Designing a minibinder against archaeal ribosomal protein eS24

A histidine, whose ring can both pack and form hydrogen bonds, stood on a strand of the target, the archaeal small ribosomal subunit protein eS24. The rest of the site mixed aromatic and aliphatic side chains with positively charged ones.

Target sequence: MELKILEKKDNPLLHRVEVKFEVSHPKSKTPSRDEVRNLLAANLNADKNRVILDNMHTPFGSTTTTGFAKIYDDVENAKKIEPDYILIRNKLIEKKEEE

Starting minibinder, 94 residues: SMRKRIARELMGKLEIIRRMVEAGVPLRVLAATGIKVAVEYVDDEDPLLPFDNLVDKILWFLHVPGNPLSEDAKQELLMMIEGTRKEYEEMLAQ

Predicted starting complex, target first:
Amino acid sequence: MELKILEKKDNPLLHRVEVKFEVSHPKSKTPSRDEVRNLLAANLNADKNRVILDNMHTPFGSTTTTGFAKIYDDVENAKKIEPDYILIRNKLIEKKEEE
Amino acid sequence: SMRKRIARELMGKLEIIRRMVEAGVPLRVLAATGIKVAVEYVDDEDPLLPFDNLVDKILWFLHVPGNPLSEDAKQELLMMIEGTRKEYEEMLAQ
Repeated sequence: MELKILEKKDNPLLHRVEVKFEVSHPKSKTPSRDEVRNLLAANLNADKNRVILDNMHTPFGSTTTTGFAKIYDDVENAKKIEPDYILIRNKLIEKKEEE
Repeated sequence: SMRKRIARELMGKLEIIRRMVEAGVPLRVLAATGIKVAVEYVDDEDPLLPFDNLVDKILWFLHVPGNPLSEDAKQELLMMIEGTRKEYEEMLAQ
């Protein structure tokens, strides 16, 4: 399993770097979102909690997953900008249930 | 096992999604439904994974420019749903 950065754009207005990436996983299933976040953090030398995986998609018949991620300069900026479901799916906040 | 219990629950949610797709439910509603399930099971990461991938596929269709509600897109979603169902059957068989 190998991650490659396809595009990398600085967005200073939103305090983040926007990344288009590709993960090659021949003969294996789509990697988990957590595995992809780990790969992104390592590749970009960023703290995992500042890496927001927005989406990922494996085209039909492909062993390559492509996706989009946002790396914030500060986790608090991510919490201000991203909708709650994105934050929950990235494990930055808990779901709203009282348990 | 808890893993198998969650897998069975997610198979039920998956069947609901399949019926919605066959009934022509708009992508926005499919996405909202899928997101609600993905958030509900967010702490059950291992059994959630196949369903979570389906949710990302629905979200991908929702954000692609053009006409993602075509009959081809519907068939592609149904194919992915069947693949997802098979992954859960494999989990239950272990």

Every structure and binding outcome described here came from computational prediction, and none was measured.

In the starting model, binder I35 and V39 on helix 2, with V42 in the next loop, covered the patch around target Y85 and I88. On helix 3, binder E45, D52 and D56 formed salt bridges with a basic region comprising target R33, R89 and K91, while binder K57 and W60 rested on the histidine, target H57. From helix 4, binder M79 reached target F60. Each variant was made from the best design so far, called the baseline.

The first variant carried D56P, and its predicted binding was far weaker than the baseline's. Binder D56 had formed salt bridges with target R33 and R89 and lain against target M56, whereas the variant could not be placed reliably. Proline removes the charge and tends to disrupt a helix, and either effect could have been responsible.

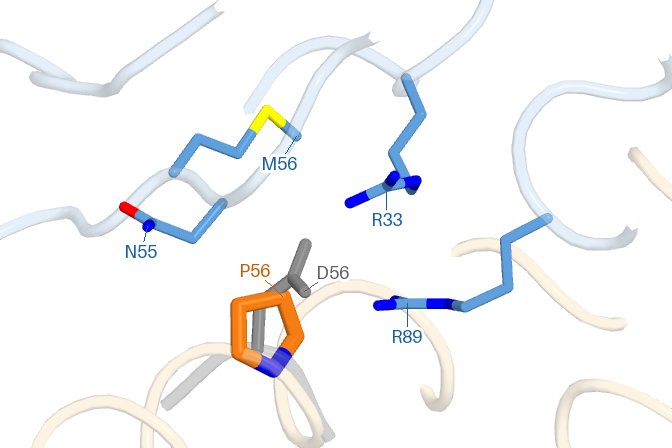
D56P is overlaid on the earlier pose near target R33, M56 and R89, with the old side chain gray, the new one orange and target residues blue. Here and below, any dashes link polar atoms that lie close in one sampled model; a bond that most other predictions lack is treated as absent in the text.

Taken on its own, V42D appeared to disfavor predicted binding strongly. Binder V42 had nestled against target I88 and K91, and with aspartate no dependable binding arrangement emerged. A carboxylate was probably a poor neighbor for the nonpolar isoleucine.

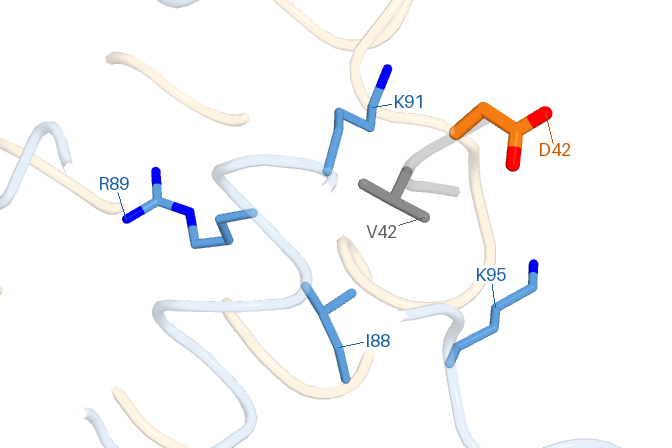
V42D is overlaid on the earlier pose beside target I88, R89, K91 and K95.

The binder carrying I35T+A38K+V39I+E45G fell far short of the baseline in modelled binding. Its position on the target was uncertain. The edits altered the residues covering target Y85 and I88, put a lysine near target R89 and removed the acid paired with target K91. Any of these could have hurt.

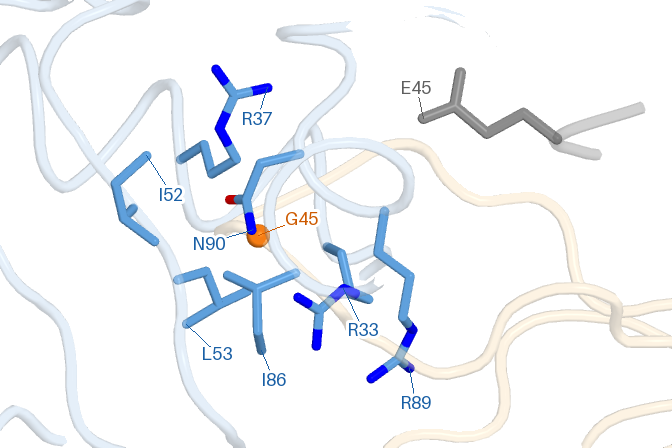
E45G is overlaid on the earlier pose, with target R33, R37 and R89 among the residues drawn.

Next came K57S, whose predicted binding was far stronger than the baseline's. On helix 3, binder K57 had only leaned on target H57; serine kept that contact and added a hydrogen bond. Binder F61 and M80 also settled against the histidine, and binder E76 hydrogen bonded to it. The short side chain plausibly let these neighbors close in. This variant became the baseline.

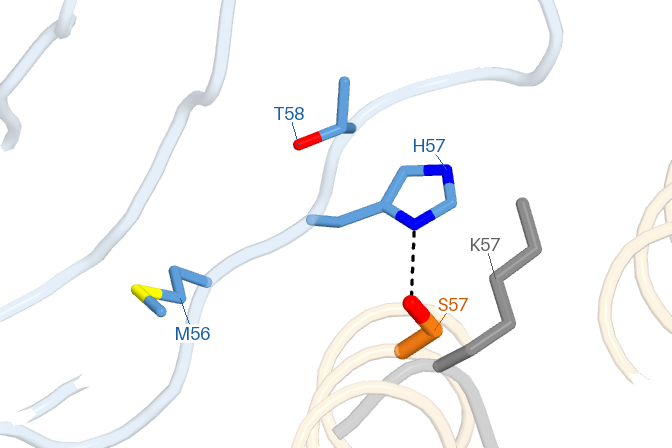
K57S is shown with target M56, H57 and T58.

Taken together, N53H+L59P+W60F+M80H appeared to disfavor computed binding heavily. Binder H53 gained contacts with target T30 and P31, and binder H80 reached target P59 and F60. However, binder position 60 lost target N55 and F68, and binder D56 and F61 lost packing too. A proline within helix 3 was a likely culprit, although it was never tested alone.

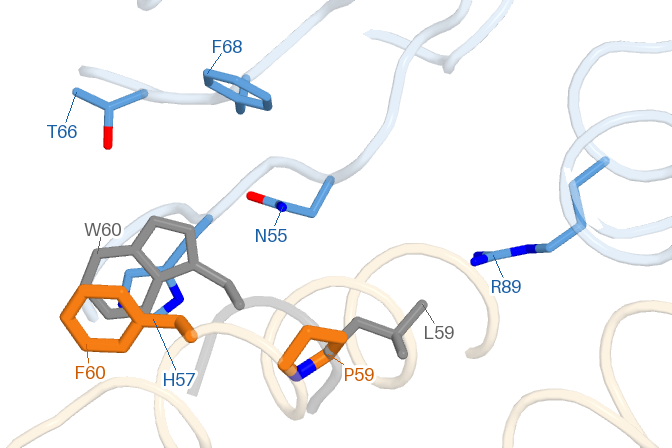
W60F and L59P are shown with target N55, H57, T66, F68 and R89.

With V42I, the binder roughly matched the baseline in predicted binding. The larger loop residue still lay against target I88, K91 and K95 and added target R89, but the backbone hydrogen bond to target K91 disappeared. Another branched, nonpolar side chain seemed acceptable without offering an advantage, so valine stayed.

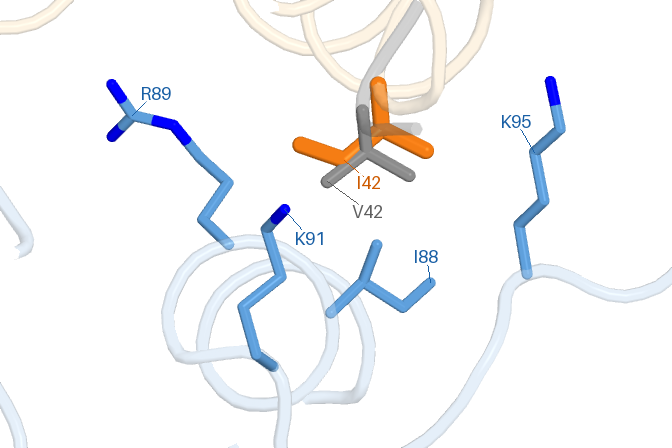
V42I is shown beside target I88, R89, K91 and K95.

For V42D+L49E+N53K+W60Y, modelled binding was far weaker than the baseline's. Binder K53 hydrogen bonded to the backbone of target T30, and binder Y60 spread to target T66 and G67. Meanwhile, binder positions 39 and 42 lost target I88, and binder E49 only grazed target S32. V42D had already been damaging alone and may have outweighed any gains.

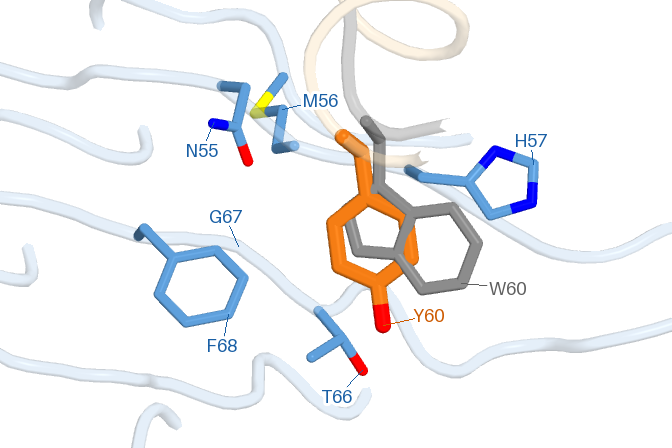
W60Y is shown with target N55, H57, T66, G67 and F68.

By itself, F61D was predicted to disfavor binding greatly. Binder F61, on helix 3, had rested against target H57, whereas aspartate found no lasting partner. Binder S57 also stopped packing against that histidine, and binder V42 and D56 lost some packing. The phenyl ring probably supported the fit beyond its own contact.

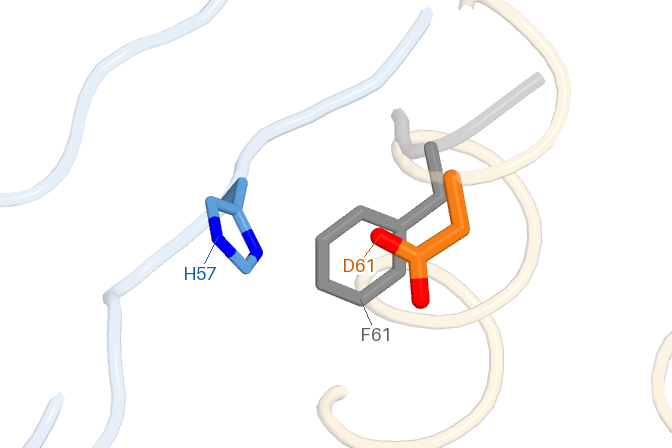
F61D is shown next to target H57.

The binder carrying M80A performed about as well as the baseline in the prediction. Binder M80 had touched target H57 from helix 4, and alanine made no persistent contact. This part of the packing around the histidine therefore seemed dispensable. The edit was not kept.

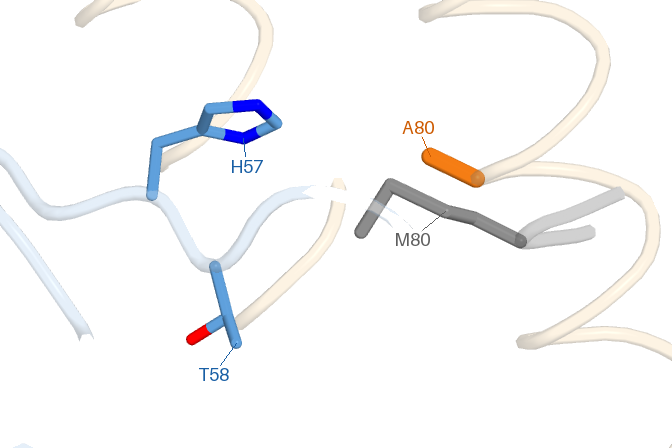
M80A is shown near target H57 and T58.

The next variant carried V39W, and its computed binding was far weaker than the baseline's. Binder V39 had fitted against target Y85 and I88, but with tryptophan the model gave no trustworthy placement. The indole was presumably too bulky for that space, however hydrophobic it was.

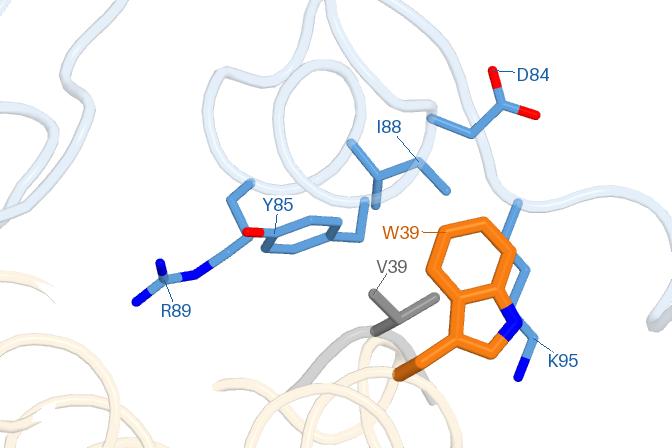
V39W is shown with target D84, Y85, I88 and R89.

As a group, V39F+Y41E+N53W+L59Q appeared to disfavor predicted binding sharply. Again the binder could not be positioned with confidence. Binder Y41 had made no regular target contact, and binder N53 and L59 only marginal ones. A large ring at position 39 echoed the preceding variant, but the other edits could have contributed.

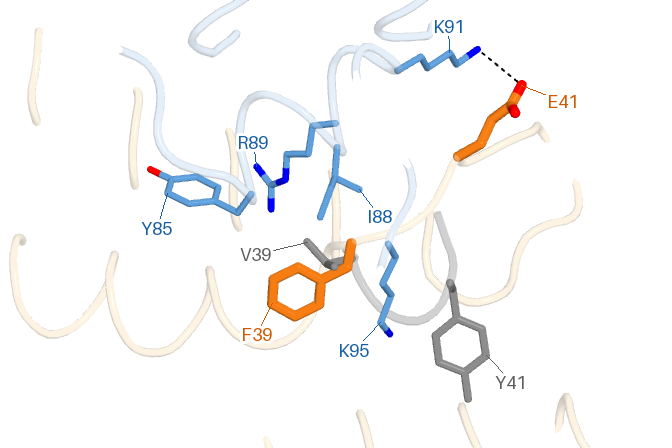
V39F and Y41E are shown with target Y85, I88, R89 and K91.

With V42E, the binder underperformed the baseline by a wide margin in modelled binding. Glutamate still touched target I88 and formed a salt bridge with target K91, but lost the backbone hydrogen bond to that lysine and the packing against target K91 and K95. Together with V42D and V42I, this suggested that nonpolar fit mattered more here than charge pairing.

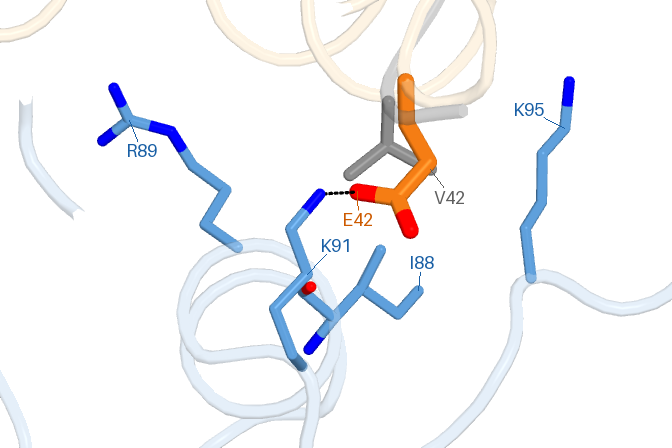
V42E is shown beside target I88, R89, K91 and K95.

For I35F+E40W+D56Q+E87A, predicted binding was far weaker than the baseline's. The binder adopted a different pose, in which its positions 35 and 40 no longer met target Y85 and K95. Binder Q56, without the aspartate's salt bridges, merely brushed target N11, R16, E18 and F68. Several anchors had changed at once, so no single edit could be blamed.

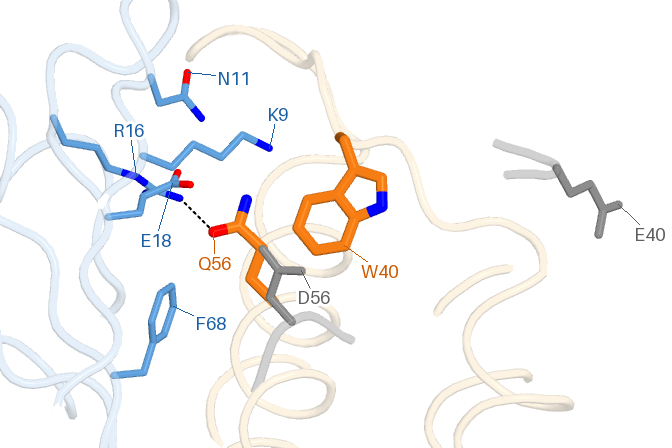
D56Q and E40W are shown with the old binder overlaid on the new pose, near target N11, R16, E18 and F68.

Taken on its own, N53H appeared to favor predicted binding strongly. On helix 3, binder N53 had only skimmed target T30, P31 and M56. Histidine lay against target T30 and hydrogen bonded to the backbone of target P31, while binder A38 gained packing against target R89. The polar ring seemed to span a gap that asparagine had left. This edit, earlier part of a losing combination, joined K57S in the baseline.

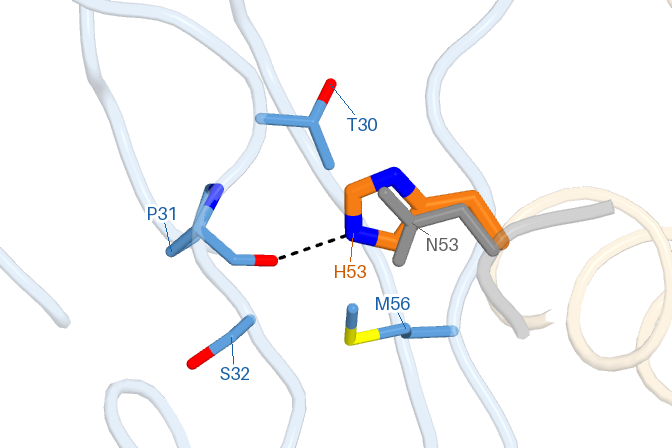
N53H is shown with target T30, P31, S32 and M56.

The binder carrying V29E+W60F+P65E+T84I outperformed the baseline in computed binding. Binder W60 had contacted target H57, G67 and F68; phenylalanine kept these and added target N55, M56 and T66. Binder H63 met target F68 and binder E76 hydrogen bonded to the backbone of target F60, although some contacts were lost, including a salt bridge from binder D43 to target K95. The smaller ring may have sat better on the strands. The other edited residues stayed off the target but could have influenced the fold, so the credit belonged to the set, and all four edits were carried forward.

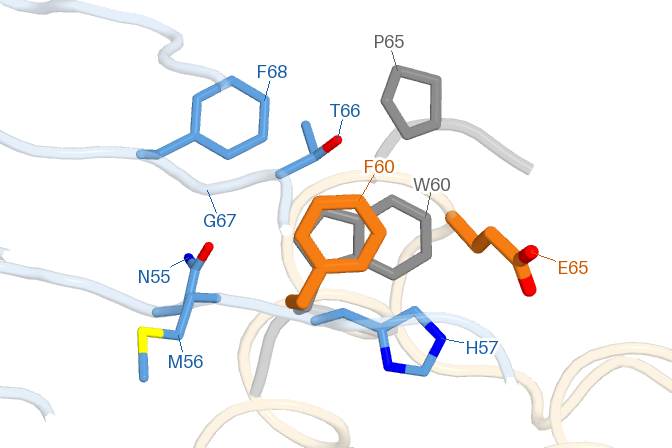
W60F and P65E are shown with target N55, M56, H57, T66, G67 and F68.

Next came D56Y, whose modelled binding was far weaker than the baseline's. Tyrosine touched more of the target, including L53 and D54, and its backbone hydrogen bonded to that of target M56. Yet the salt bridges to target R33 and R89 were gone. Broader packing apparently could not replace a negative charge beside these arginines.

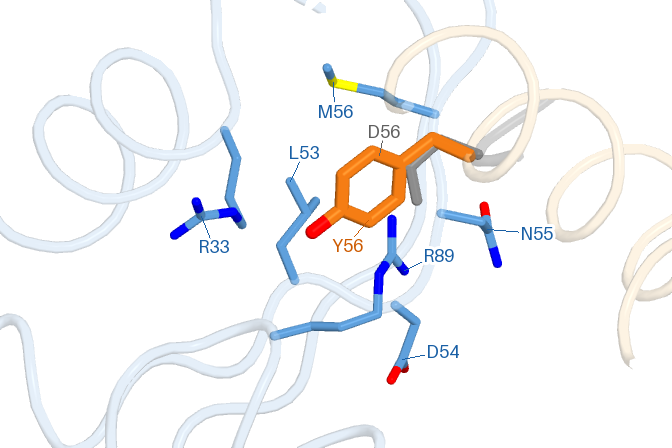
D56Y is shown with target R33, L53, D54, M56 and R89.

By itself, H63A appeared roughly neutral for predicted binding. Binder H63, on helix 3, had rested on target F68, whereas alanine only brushed target N55. That ring contact seemed to add little, and the baseline was retained.

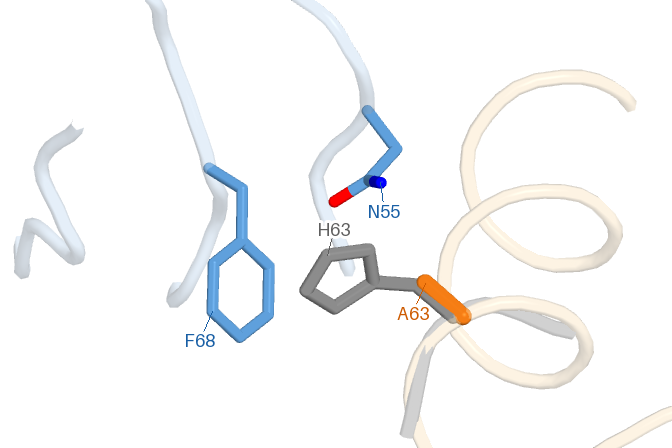
H63A is shown near target N55 and F68.

The best design overall carried V29E+N53H+K57S+W60F+P65E+T84I. It was predicted to bind far better than the starting design, and its interface was modelled with confidence.

Final sequence: SMRKRIARELMGKLEIIRRMVEAGVPLRELAATGIKVAVEYVDDEDPLLPFDHLVDSILFFLHVEGNPLSEDAKQELLMMIEGIRKEYEEMLAQ

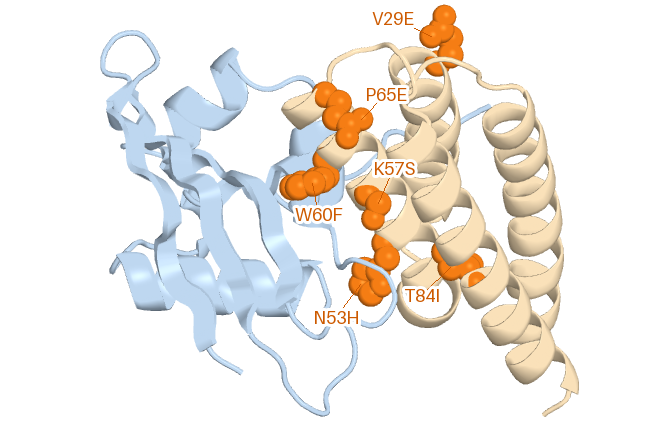
The whole final complex is shown with the target pale blue, the binder pale orange and the side chains that differ from the start as orange spheres.

The predictions favored a binder whose helix 3 carried much of the interface. They preferred aspartate at binder position 56 to pair with target R33 and R89, and histidine at binder position 53 to reach the loop at target T30 and P31. Around target H57, they favored a small hydrogen-bonding serine at binder position 57 and an aromatic ring at 61. At binder position 60, phenylalanine covered the target's strands in the best design, though its benefit was never isolated. Against target Y85 and I88, the preference was for compact nonpolar side chains: valine at binder position 39, and valine or isoleucine at 42. Binder positions 63 and 80 each tolerated alanine.

The predictions argued against acids at binder positions 42 and 61, large rings at 39, loss of the charge at 56 and proline in the middle of helix 3. Added contacts were no guarantee of better predicted binding when they came at the expense of these anchors.